The target was the DUF3848 domain-containing protein from Agathobacter rectalis, or possibly one domain of it.

Target sequence: MDENVIEIKKQVRKVIELLEQRIILEPNRPILKTLYDRYMKAEEIISSNEDISKIMISGGCRAYLDAFSDYMNPLLGEMDKAEKMLSNLKK

Starting nanobody, numbered sequentially along the chain: DVQLVESGGGSVQAGGSLRLSCAASGRNTIFYELAWFRQAPGKEREFVVAINQVRGTTSYADSVKGRFTISVDNAKDTVYLQMNSLKPEDTAVYYCAARRSEVRRGEEYDYWGLGTQVTVSS

Every structure and every effect on binding described here was predicted by computer, not measured.

We began in the nanobody's CDR1 with F31->M, where the phenylalanine only grazed the target's I24. The variant was predicted to be about as good a binder as the starting design, which remained the current lead. The methionine version could not be placed with confidence, but the tie suggested that the ring contributed little.

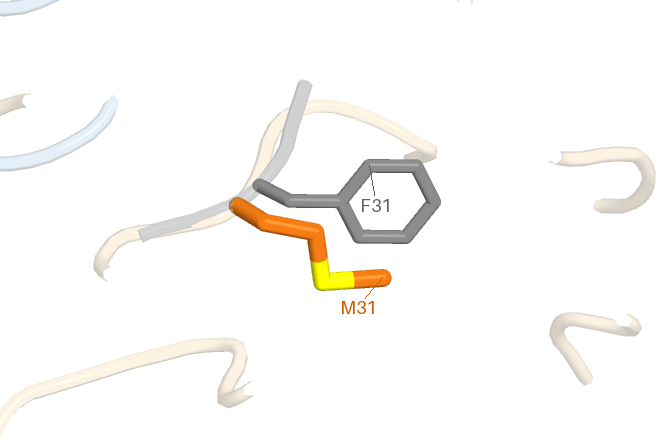
F31->M, with no target residue near enough to draw; close-ups show the old side chain in gray, the new one in orange and target residues in blue. In every panel, a dashed line is a polar contact in that particular model; only those that persist from model to model count as bonds in the text.

Next came T29->S, at a CDR1 threonine that had no consistent contact with the target. Checked in silico, it looked like a downgrade. No reliable pose emerged, and the contacts did not explain why removing a methyl group should matter.

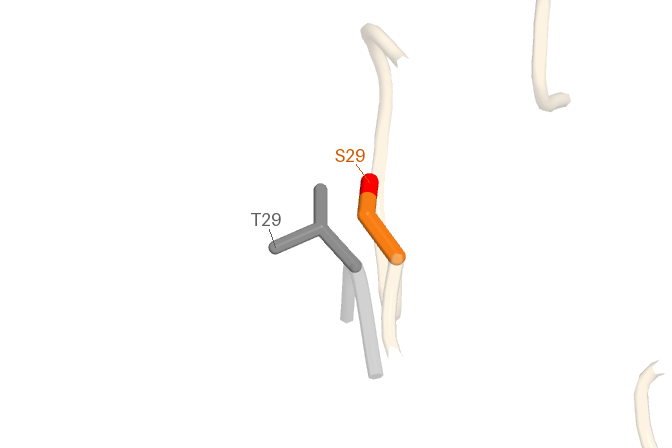
T29->S, with no target residue within drawing range.

The next candidate paired N28->V with S101->K. In CDR1, N28 hydrogen-bonded to the target's Q21; in CDR3, S101 brushed the target's E17 and E20. This variant was dropped, with weaker predicted binding. Its placement was uncertain. Valine's side chain cannot hydrogen-bond, and lysine is much longer than serine, so either substitution could have been responsible.

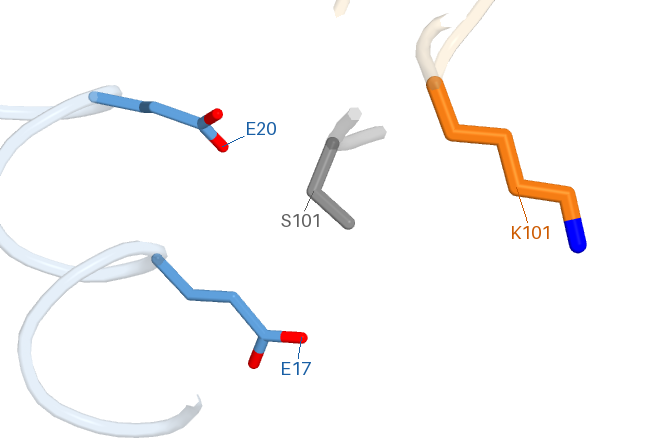
S101->K beside the target's E17 and E20.

Then came Q53->N with R100->Y. The CDR2 glutamine rested against the target's I24, while the CDR3 arginine had no steady partner. Our model suggested that the pair hindered recognition of the target, and it offered no dependable pose. The shorter asparagine may have fallen short of I24, though the tyrosine's effect could not be separated out.

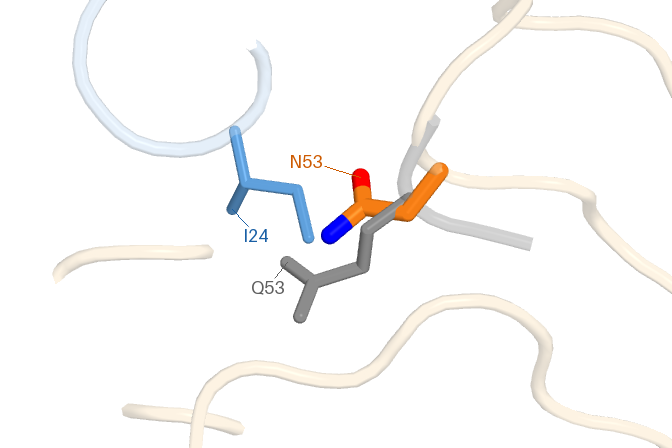
Q53->N near the target's I24.

N28->D, on its own, changed the amide that hydrogen-bonded to the target's Q21. The variant was predicted to be a worse binder than the current lead, and its position was unresolved. Aspartate keeps the shape but cannot donate a side-chain hydrogen bond, and its charge may have been unwelcome near the target's glutamates.

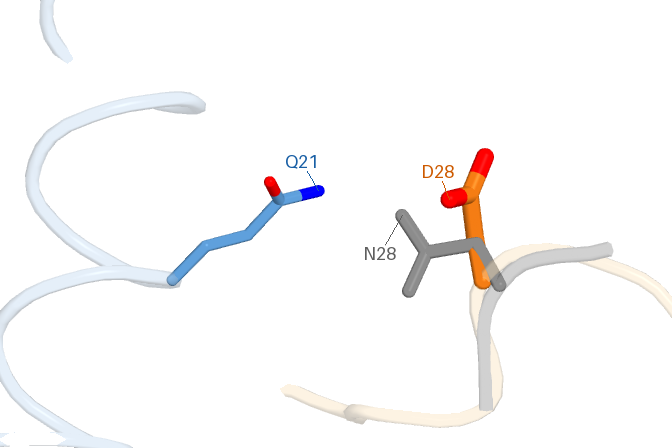
N28->D near the target's Q21.

I30->F altered a CDR1 residue that lay against the target's Q21, I24 and L25 and hydrogen-bonded to Q21 through the backbone. The computed verdict was a downgrade, with no trustworthy pose. Both side chains are hydrophobic, so the likely trouble was shape: a broad ring where a compact, branched group had fitted.

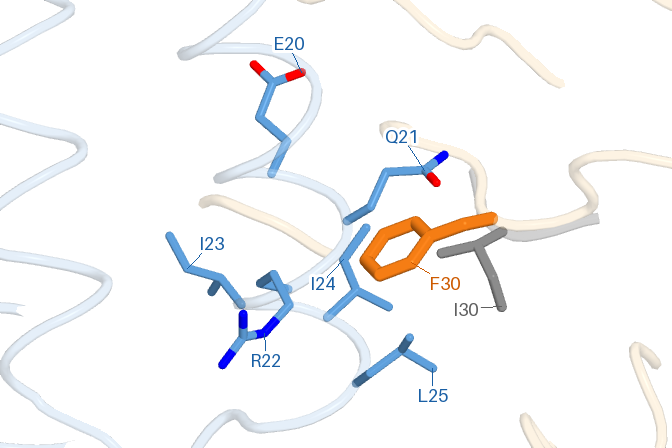
I30->F laid onto the earlier design's pose, with the target's E20 through L25.

N28->G removed the side chain that reached the target's Q21. This one was set aside, as it was expected to bind less well. The complex was poorly defined. As with aspartate, losing the amide may have hurt in this version of the loop, and glycine may also have loosened it.

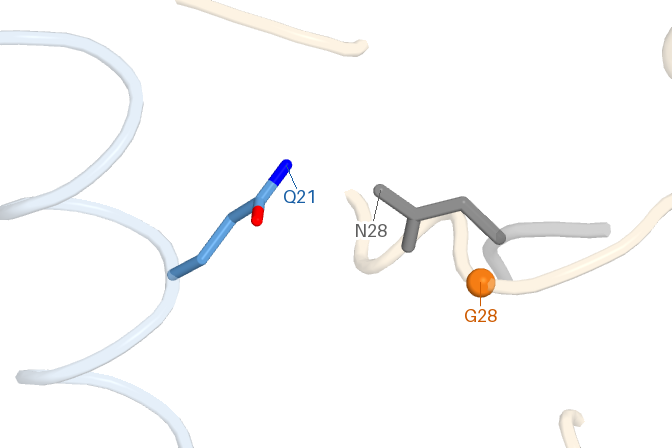
N28->G beside the target's Q21.

Another candidate combined N28->D, Y32->H and Q53->P, at residues touching the target's Q21, E20 and I24, respectively. The model suggested poorer recognition and could not settle on a pose. The aspartate had already been unfavorable alone, so we learned little about the histidine or proline.

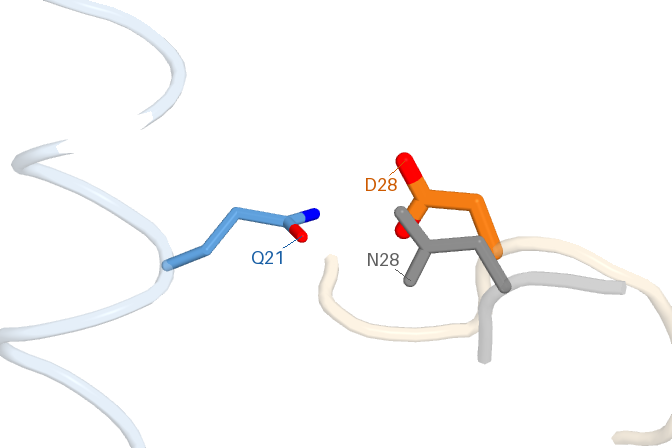
N28->D laid onto the earlier design's pose, near the target's Q21.

N28->R, Q53->N and E102->Q came together. The first two positions met the target's Q21 and I24. In CDR3, E102 hydrogen-bonded to the target's Y36 but sat close to the like charge of its E20. The variant was predicted to bind worse than the current lead, without a convincing pose. Any relief from neutralizing that charge may have been outweighed by the other substitutions.

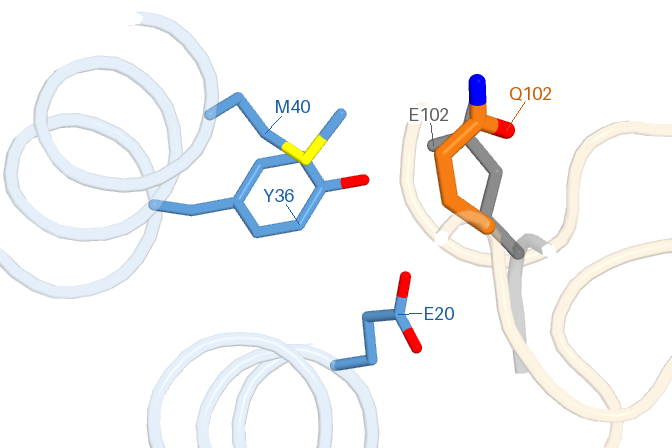
E102->Q among the target's E20, Y36 and M40.

The next candidate made R100->H, E102->Y and E107->D, all in CDR3. Only E102 had steady contacts, its bond to the target's Y36 and its awkward closeness to E20. In silico this looked like an upgrade, and all three substitutions entered the current lead.

Y102 made a backbone hydrogen bond with the target's E20 and leaned on its M40. H100 skimmed the target's E20 and Q21, and D107 had no steady partner. The nanobody's unchanged V103 now nestled against the target's I16 and E17 and formed a backbone hydrogen bond with R13. Trading charge repulsion for an aromatic contact plausibly helped the loop settle, although no substitution was isolated.

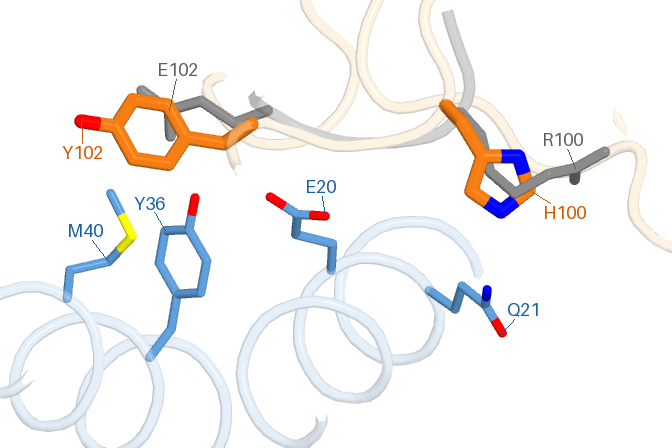
E102->Y and R100->H with the target's E20, Q21, Y36 and M40.

Y102->L then replaced the tyrosine that engaged the target's E20 and M40. The variant was discarded, with far weaker predicted binding. No reliable pose remained. Since leucine is also hydrophobic, the position apparently needed something more, perhaps tyrosine's reach or flat ring.

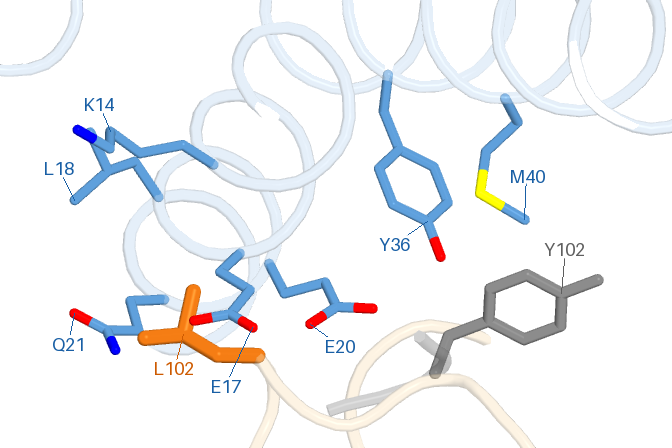
Y102->L laid onto the earlier design's pose, with target residues including E20, Y36 and M40.

Next were N28->A, I30->H and V54->L. By now N28 only grazed the target's Q21, while I30 lay against Q21, I24 and L25. In CDR2, V54 sat among the target's E20, I23, I24 and Y36. Our model suggested that the combination greatly hindered recognition, and the pose was uncertain. A polar ring at position 30 or extra bulk at 54 could each have disturbed the fit around I24.

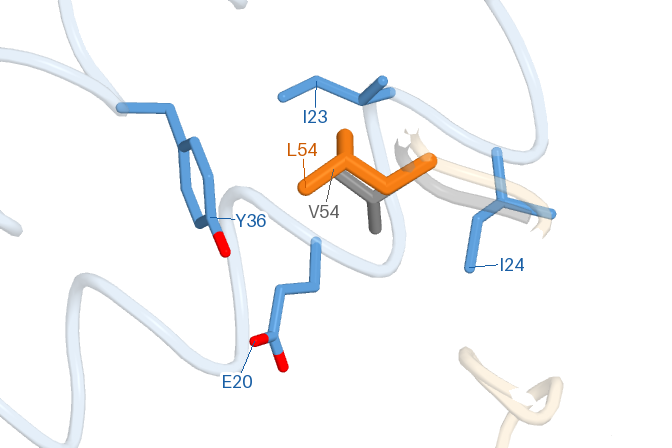
V54->L laid onto the earlier design's pose, among the target's E20, I23, I24 and Y36.

Q53->E changed only the glutamine resting on the target's I24. The variant was predicted to be a far worse binder than the current lead, and could not be placed reliably. With size nearly unchanged, the likely cost was a negative charge against a hydrophobic side chain on an already acidic surface.

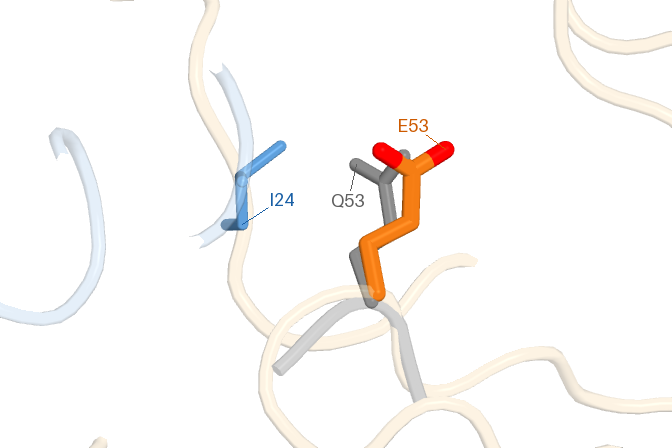
Q53->E laid onto the earlier design's pose, beside the target's I24.

F31->L and Y32->V replaced neighboring CDR1 aromatics, the first brushing the target's I24 and the second lying against its E20. Computationally this looked like an upgrade, and both were carried forward.

L31 and V32 kept those same contacts. Elsewhere, V54 lost touch with the target's I24, Y102 left its M40, and V103 lost the backbone bond to its R13. The contacts therefore did not explain the gain, and neither substitution could claim it alone.

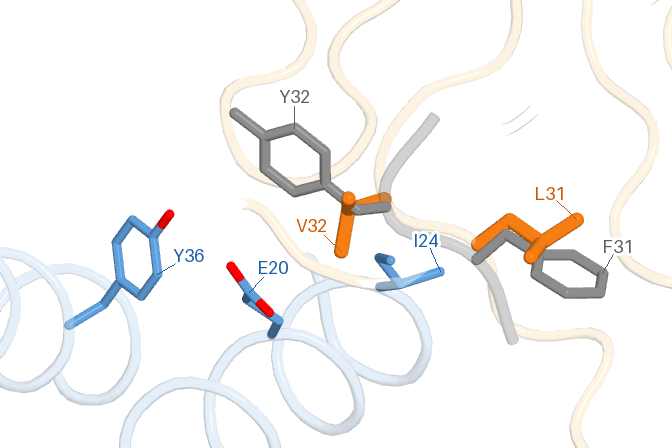
Y32->V and F31->L with the target's E20, I24 and Y36.

N28->Q lengthened a side chain that was making only glancing contact with the target's Q21. This variant was a keeper, predicted to bind better, and became the current lead.

Q28 itself had no steady contact. Instead, the nanobody's T29 took over from I30 in nestling against the target's Q21, and V54 regained the target's I24. The benefit seemed indirect, perhaps a small shift of CDR1, and evidently needed no hydrogen bond from position 28 to the target.

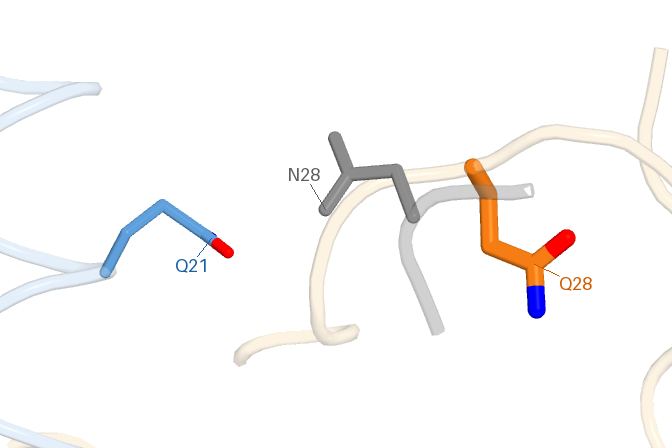
N28->Q near the target's Q21.

Y102->R changed a residue whose remaining contact was its backbone hydrogen bond with the target's E20. The model suggested that this hindered recognition. Arginine kept that bond but gained no salt bridge, despite the nearby glutamate. Taken with the leucine result, this hinted that the tyrosine helped shape the loop, something the contacts alone did not reveal.

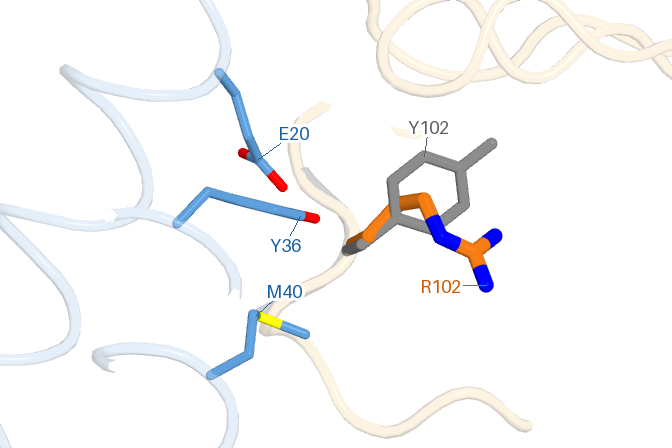
Y102->R with the target's E20, Y36 and M40.

Then came I30->V, R55->S and H100->K. I30 had a backbone hydrogen bond with the target's Q21 and touched its I24 and L25. In CDR2, R55 lay along the target's Y36 and formed a salt bridge with D37, while H100 brushed the target's E17. The variant was predicted to bind far worse than the current lead.

V30 retained only I24, S55 had no steady contact, and K100 merely grazed E20. The lost hydrophobic coverage and salt bridge were both plausible causes.

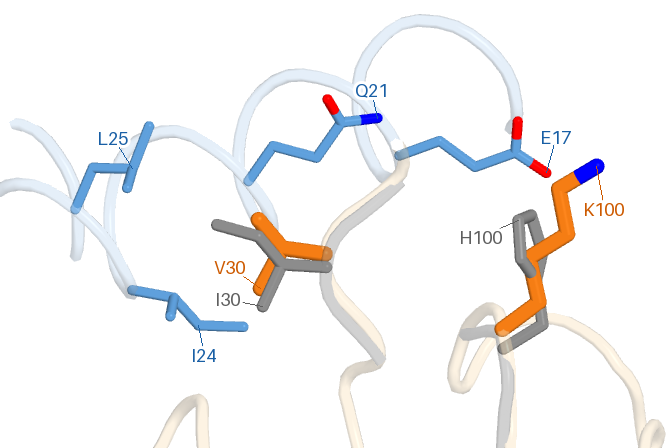
I30->V and H100->K with the target's E17, Q21, I24 and L25.

S101->P replaced a CDR3 serine that now sat against the target's E17 and hydrogen-bonded to its E20. In silico it looked like a severe downgrade, with no dependable pose. Proline has neither a hydroxyl nor a backbone NH to donate, and its rigid ring may also have distorted the loop.

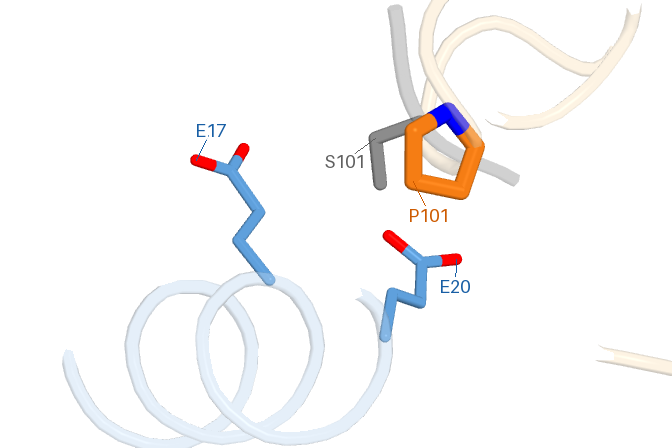
S101->P laid onto the earlier design's pose, beside the target's E17 and E20.

The best design overall carried N28->Q, F31->L, Y32->V, R100->H, E102->Y and E107->D. It was predicted to bind far better than the starting nanobody, with a confidently modelled interface.

Its sequence was: DVQLVESGGGSVQAGGSLRLSCAASGRQTILVELAWFRQAPGKEREFVVAINQVRGTTSYADSVKGRFTISVDNAKDTVYLQMNSLKPEDTAVYYCAARHSYVRRGDEYDYWGLGTQVTVSS

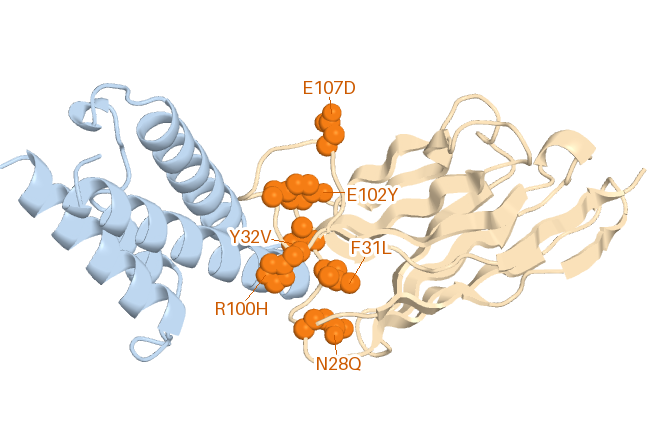
The whole final complex, with the target in pale blue, the binder in pale orange and the side chains that differ from the start as orange spheres.

So what did this target want? The predictions favored covering the hydrophobic patch on its helices, around I23, I24, L25 and Y36, with the nanobody's compact I30, V32 and V54 and a neutral Q53. Beside that patch, the target's Q21 met the binder's T29 and the backbone at I30, and glutamine was favored at position 28.

In CDR3, they favored a small hydrogen-bonding serine at 101 and tyrosine at 102, both engaging the target's E20, with V103 against the target's R13 and I16. The binder's R55 and R105 supplied positive charges for the target's D37 and E43, although neither was tested alone.

The predictions argued against negative charge facing the target's I24 and, less directly, its E20. They also disfavored serine at binder position 29, a bulky ring at 30, proline at 101, and leucine or arginine at 102.